Mutating a minibinder against a Frankia DUF397 protein

The target was a DUF397 domain-containing protein from unclassified Frankia.

Target sequence, possibly one domain of the protein: MSENRTRTRKPSLAGFNPESVDWRISTFSNGAGGMCVEAGQFDGGVVVRDSTRPTGSVLAFSRAEWAAFIDGIENGEMRF

Starting minibinder sequence: GEELIFEYNRGNITFRLYRLDDSTDEENAKYKLEIITKTGVVTFFFDSDDLKLIMKVAPFFIELLLKQ

Co-folded model of the target and the binder:
């Protein structure tokens, strides 16, 4: 059973240390030299950054937001 | 309110990025991204003022959805 009451809460970025995140780089490329986006779990949610700017700002998503996005992919919206 | 600042359509997927003003009580969100599909809408709220980063990430989300 998940104790994840924070699924709808955005991660707090106060004092954020990007070295604390296990960043996973997307292998996706748009064919023009690649756009690299990294994501990782933090504070019960997901953080996203530009892999070419590892010390730059990050975007924070609640776990619920991220799950809804992943479900959109897996629900077959693109199936013909 | 909200102000639509970007809309992109690709196949059956529509992306809309909105700038939110201070009257919006969505946990201090500055921007909203809606991803509209045939089965529903996925909504992201951004606390960040870094529009350049948001605009870089949105095409990545689009390409992930299109690769299905």
């Amino acid at each position: 059973m998940s104790e994840n009451r924070t699924r709808t809460r955005k991660p707090s970025l106060a004092g954020f240390n990007p070295e604390s995140v296990d960043w996973r780089i997307s292998t996706f490329s748009n064919g023009a030299g690649g756009m690299c986006v990294e994501a990782g779990q933090f504070d019960g949610g997901v953080v996203v950054r530009d892999s070419t700017r590892p010390t730059g700002s990050v975007l924070a998503f609640s776990r619920a937001e991220w799950a809804a996005f992943i479900d959109g992919i897996e629900n077959g919206e693109m199936r013909f | 309110g909200e102000e639509l600042i970007f809309e992109y359509n690709r196949g059956n997927i529509t992306f809309r990025l909105y700038r939110l003003d201070d009257s919006t009580d969505e946990e201090n969100a500055k921007y909203k991204l809606e991803i509209i599909t045939k089965t529903g809408v996925v909504t992201f709220f951004f606390d960040s003022d870094d529009l350049k980063l948001i605009m870089k990430v949105a095409p990545f989300f689009i390409e992930l959805l299109l690769k299905q």

All structures and binding outcomes described here were predicted by computer, not measured.

1. The first candidate carried the binder mutations V42F and F60W, and it came out ahead of the starting design in the prediction. On the binder's fourth strand, F42 kept valine's contacts with target A68 and F69 and also reached G72. In the binder's helix, W60 traded contact with target F28 for W66 and M78, and formed a hydrogen bond to S26. The larger rings probably filled the surface more completely, though neither was tested alone. This became the running best.

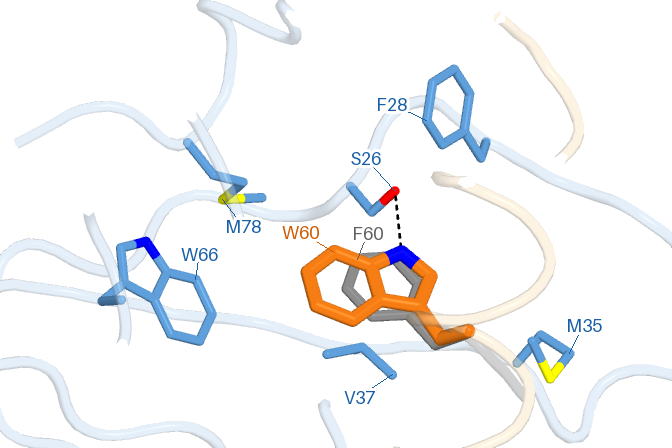
Binder mutation F60W, with the old side chain in gray, the new one in orange and target residues including S26, W66 and M78 in blue. The close-ups each come from a single predicted structure, whose polar contacts are dashed; the description keeps to bonds found in a majority of the models.

2. Combining W60F, I62V and E63L left the prediction about level with the running best. Phenylalanine at binder position 60 gave up the hydrogen bond to target S26 and the contacts with W66 and M78. Position 62 stayed off the target, while L63 grazed target F28 instead of N30. The contacts did not explain why losing tryptophan carried no net cost. None of these mutations was kept.

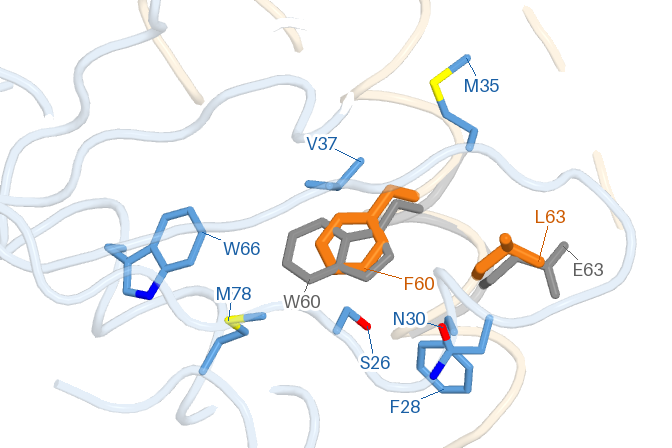
W60F and E63L beside target S26, F28, N30, W66 and M78.

3. E63T alone scored about the same as the running best. The glutamate in the binder's helix had only brushed target N30, whereas threonine rested against target F28. An added contact thus brought no clear benefit, and E63 stayed.

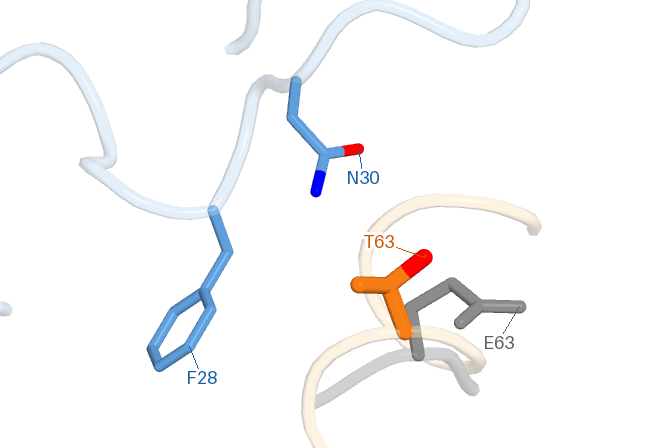
E63T with target F28 and N30.

4. The mutation F61Y was predicted to diminish binding. In the running best, binder F61 sat among the target's aromatic residues F61, W66 and F69. The tyrosine version could not be placed reliably, so its contacts were unknown. Burying a hydroxyl group among nonpolar rings may have been costly, and the mutation was dropped.

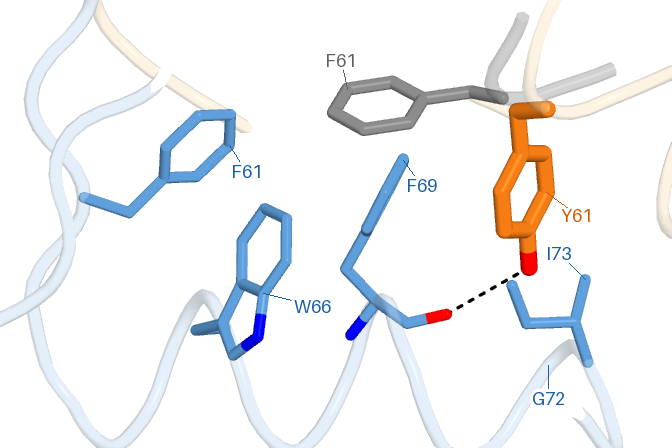
Binder F61Y with the target's F61, W66 and F69.

5. A candidate with F45Y, K56L and F61M scored above the running best. Binder Y45 preserved a backbone hydrogen bond to target K10, a kind of bond that needs no particular side chain. In the helix, K56 had formed a salt bridge with target D50; leucine lost it but still touched D50 and added the nonpolar M35 and V37. Binder M61 lay against target F61 and F69, though no longer W66, and binder Q68 gained a hydrogen bond to the backbone of target E74. New hydrophobic contact may have outweighed the salt bridge, but the credit could not be divided. All three mutations were carried forward.

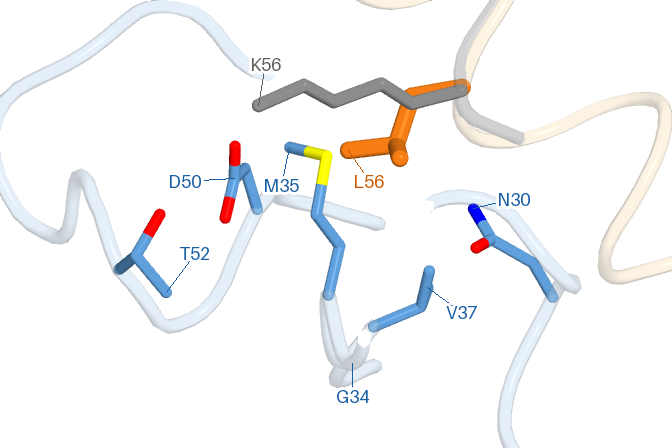
K56L near target M35, V37 and D50.

6. P59R was predicted to boost binding, and it joined the running best. Proline had made no lasting contact with the target, and arginine only skimmed target M35, so the contacts explained little. Because proline lacks the backbone NH that helices use for hydrogen bonding, its removal may have steadied the binder's helix just before W60.

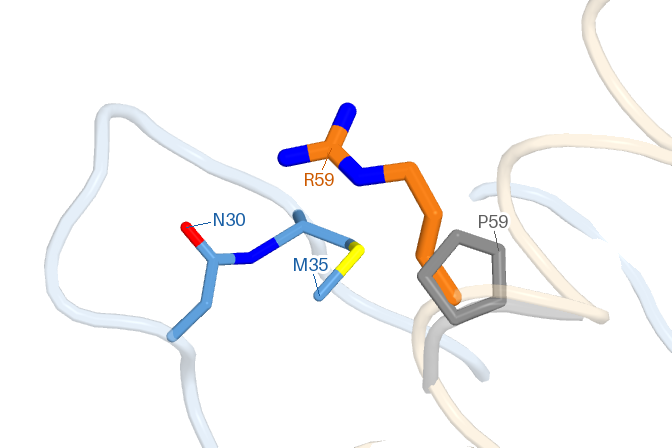
P59R with target N30 and M35.

7. With D50E, L64I and L65F, the next candidate came out behind in the prediction. In a binder loop, E50 kept the hydrogen bond to target S57 and also leaned against that residue. In the helix, I64 retained target F28 and I73 but lost F69, while F65 met target F69 and I73 as leucine had. Either the lost contact or crowding by the larger ring could have been responsible. The running best was unchanged.

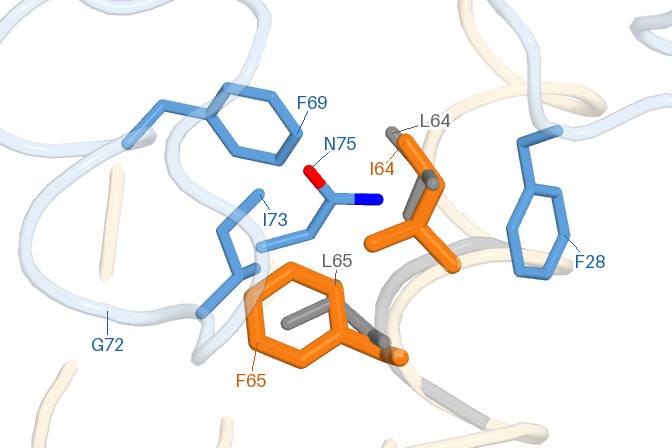
L64I and L65F beside target F28, F69 and I73.

8. L53F, R59E and L64I together made no appreciable difference to the prediction. Binder F53 kept leucine's contacts with target R49, D50, V58 and L59 and extended to V48 and S57. However, E59 no longer reached the target, I64 again lost target F69, and binder L56 came away from target V37 and D50. Gains and losses may have cancelled, and the set was not adopted.

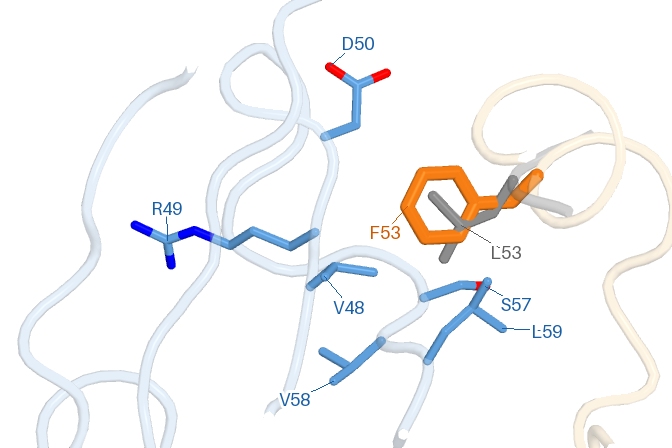
L53F among target V48, R49, D50, S57, V58 and L59.

9. The candidate bearing T43A, F46Y and L65N scored far below the running best and was discarded. The strand mutations altered little: A43 still just brushed target E65, and Y46 still lay on target L59 and F61. In the helix, N65 kept target I73 but lost F69, and binder Q68 lost a hydrogen bond to the backbone of target G72. A polar amide on this hydrophobic patch seemed the likeliest cause, although it was not isolated.

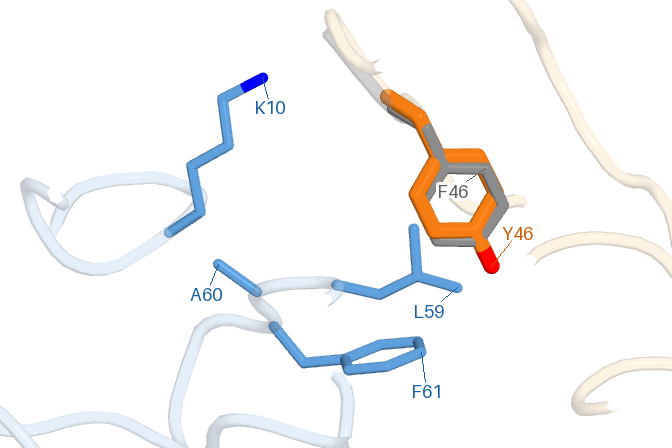
F46Y with target K10, L59, A60 and F61.

10. On its own, D50E came out roughly even with the running best and was not retained. Both acidic side chains formed a hydrogen bond to target S57, and with glutamate present, binder E50 and L53 also nestled against that serine. This tolerance suggested that the setback in candidate 7 had come from its helix mutations.

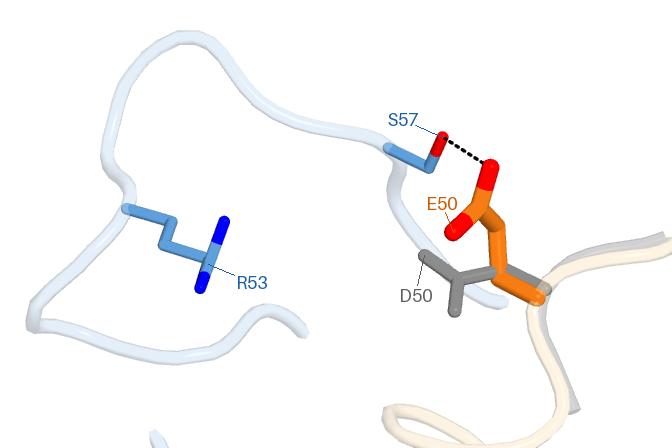
Binder D50E near target R53 and S57.

11. F46Q came out ahead in the prediction. Phenylalanine on the binder's fourth strand had touched target L59 and F61. Glutamine kept L59, let go of F61 and formed a hydrogen bond to the backbone of target A60. Binder Y45 also gained a backbone hydrogen bond to target E65, and Q68 settled against target E74. The amide probably suited this spot because the target's strand offered a backbone partner that a phenyl ring could not satisfy. Q46 entered the running best.

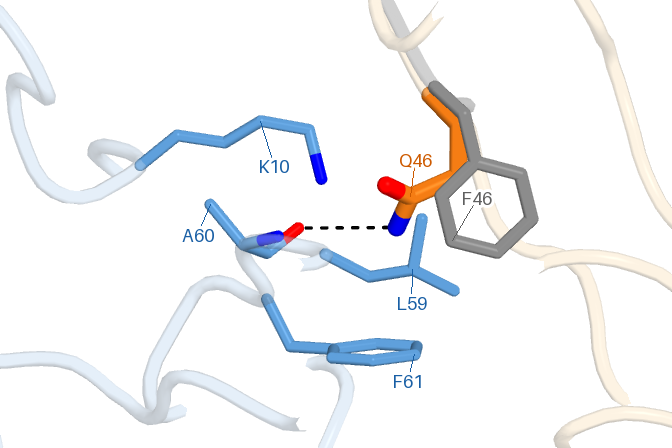
F46Q beside target K10, L59, A60 and F61.

12. Together, G40R, D47Q and K67S were predicted to boost binding. Binder loop positions 40 and 47 had lacked any consistent contact; now R40 lightly touched target A68, D71 and G72, and Q47 grazed target K10. In the helix, S67 met target F28 as lysine had. Such faint changes did not clearly explain the gain, though a positive charge near the acidic D71 may have helped. This candidate became the running best.

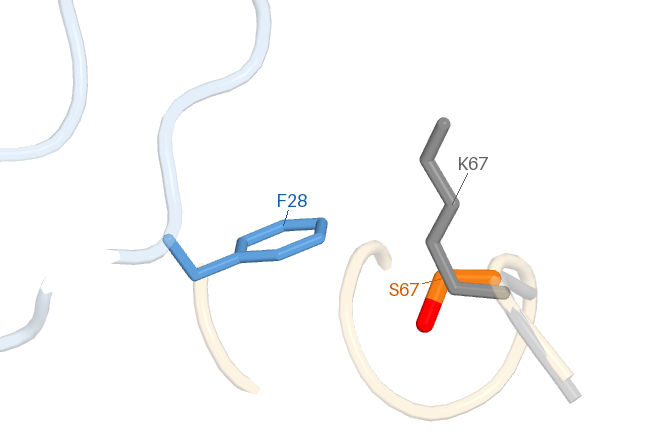
K67S next to target F28.

13. F42Y, Y45F and R59Y gave a candidate that scored on a par with the running best. Binder Y42 covered target A68, F69 and G72 as before, and F45 maintained the backbone hydrogen bonds to target K10 and E65. Y59 lost arginine's contact with target M35, and binder V57 parted from target F61. Either aromatic residue appeared acceptable at positions 42 and 45, but nothing was carried forward.

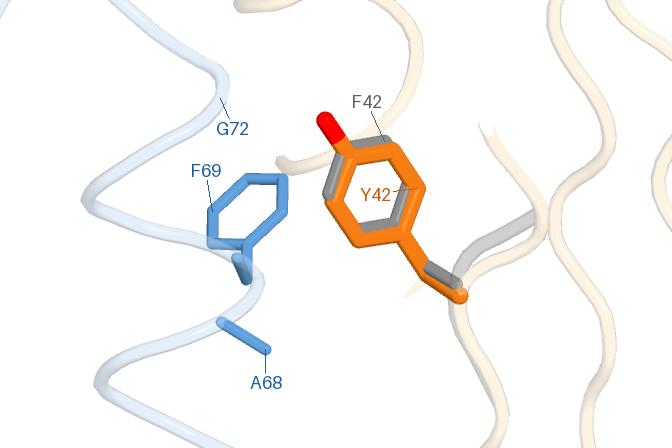
F42Y with target A68, F69 and G72.

14. The combination of Q46H, M61L and L64K came out far behind in the prediction. Binder H46 touched target L59 and F61 but lacked the hydrogen bond to A60. Binder M61 had by now been contacting target F61, W66 and F69, of which leucine kept only F69. K64 formed hydrogen bonds to target S26 and the backbone of T27 while leaving F28, F69 and N75. The new polar bonds apparently could not repay these losses, and the running best stood.

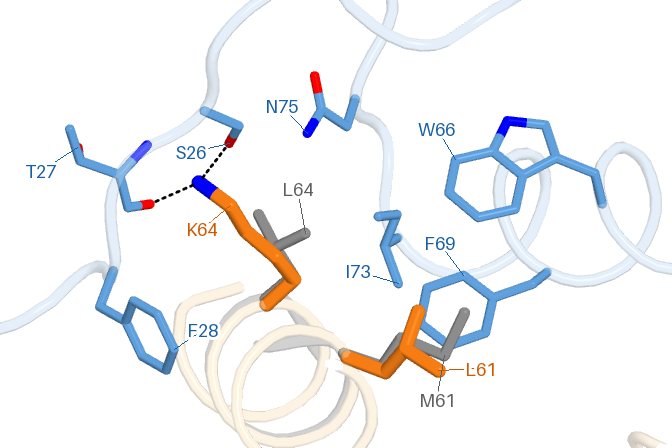
L64K and M61L among target S26, T27, F28, W66, F69 and I73.

15. Pairing F44S with I54M was predicted to diminish binding. On the binder's strand, F44 had lain against target F61, E65 and F69; serine kept F61 and formed a hydrogen bond to E65, but lost F69. In the helix, M54 touched target L59 just as isoleucine had. Binder F42 moved from target G72 toward F61 and E65, perhaps partly filling a gap left by the missing ring. Neither mutation was kept.

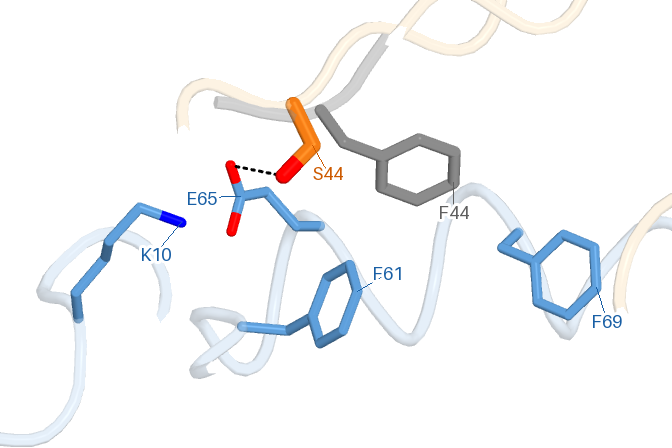
F44S beside target F61, E65 and F69.

16. A candidate containing R40S, F44D and L53E scored far below the running best and was set aside. No trustworthy arrangement of the complex emerged, so only the old contacts offered clues. Binder R40 had been peripheral, but F44 had adjoined target E65 and aromatic rings, and L53 had adjoined target D50, V58 and L59. Carboxylates at these two sites would plausibly be hard to bury and be repelled by the target's own acidic residues.

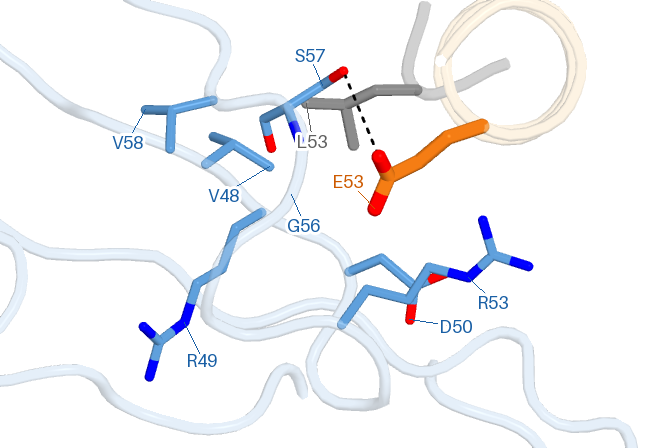
Binder L53E with target V48, R49, D50, R53 and V58.

17. With L64F as its only mutation, the next candidate came out behind in the prediction. Phenylalanine touched the same target residues as leucine, namely F28, F69, I73 and N75, but binder Q68 lost its hydrogen bond to the backbone of target G72. The bulkier, flatter side chain may have nudged the end of the binder's helix out of place. L64 remained.

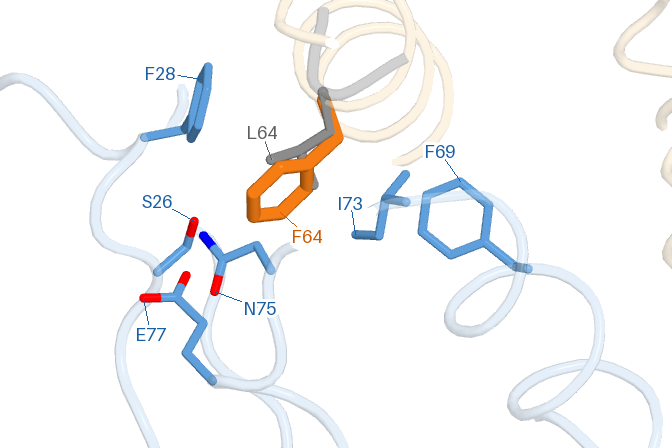
L64F among target F28, F69, I73 and N75.

18. L53R, R59H and L64A were jointly predicted to diminish binding greatly. Arginine at binder position 53 lost leucine's contacts and came close to the target's own R53, bringing like charges together. H59 lost target M35, and the small A64 reached only target F28. Repulsion and reduced hydrophobic contact probably both contributed, and the running best was left as it was.

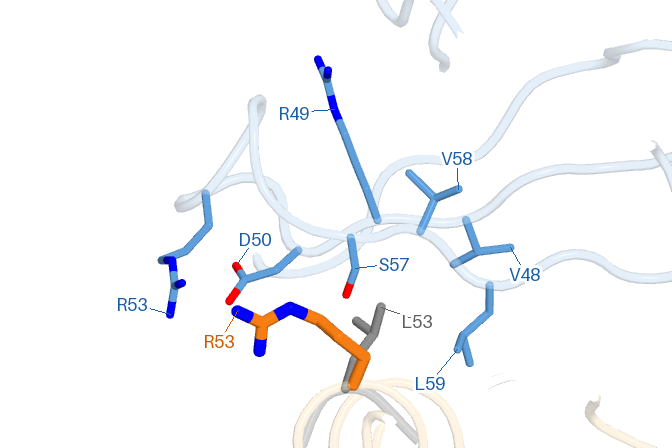
Binder L53R near the target's R49, D50, R53 and L59.

19. Carrying Q47K, A58L and L64E, this candidate scored far below the running best and was not kept. Binder K47 lost a faint contact with target K10, and position 58 did not engage the target with either side chain. E64 held on to target I73 alone, while binder F42 and Q68 both lost their links to target G72. A charge in a largely nonpolar site was the most evident suspect, though L58 could also have disturbed the binder's fold.

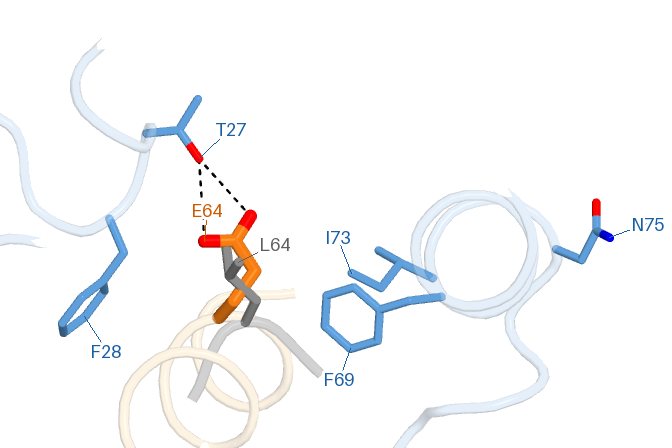
L64E with target F28, F69, I73 and N75.

The best design overall was candidate 12, which came out far ahead of the starting design in the prediction and had a confidently modelled interface. It carried G40R, V42F, F45Y, F46Q, D47Q, K56L, P59R, F60W, F61M and K67S.

Final minibinder sequence: GEELIFEYNRGNITFRLYRLDDSTDEENAKYKLEIITKTRVFTFYQQSDDLKLIMLVARWMIELLLSQ

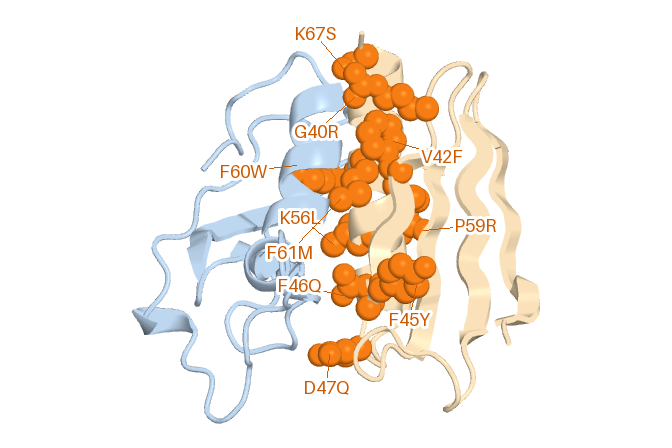
The whole final complex, with the target in pale blue, the binder in pale orange and side chains that differ from the start as orange spheres.

The predictions favored a binder that covered the target's hydrophobic surface with a strand and a helix. On the strand, they favored aromatic rings at binder positions 42 and 44, around target F69. Position 45 supplied backbone hydrogen bonds with either phenylalanine or tyrosine, and position 46 did best with a glutamine that reached the backbone of target A60.

Along the helix, the favored designs had nonpolar side chains at binder positions 53, 54, 56 and 57, over the region of target V37, V48, D50 and L59. Tryptophan at 60 and methionine at 61 lay near target W66 and F69, although both arrived with other mutations, and one candidate with phenylalanine at 60 did about as well. Leucines at 64 and 65 suited target F69 and I73. Hydrogen bonds from binder D50 and Q68 flanked the helix, while positions 59 and 63 tolerated some variety.

The predictions argued against proline at binder position 59, tyrosine at 61 and phenylalanine at 64, each on the evidence of a single mutation. Candidates with small, polar or charged residues at 44, 53, 64 or 65 all fell behind, though always with other mutations present. Overall, the modelled interface welcomed a polar group that paired with the target's strand backbone, but not hydrogen bonds gained at the expense of hydrophobic contact with target F69.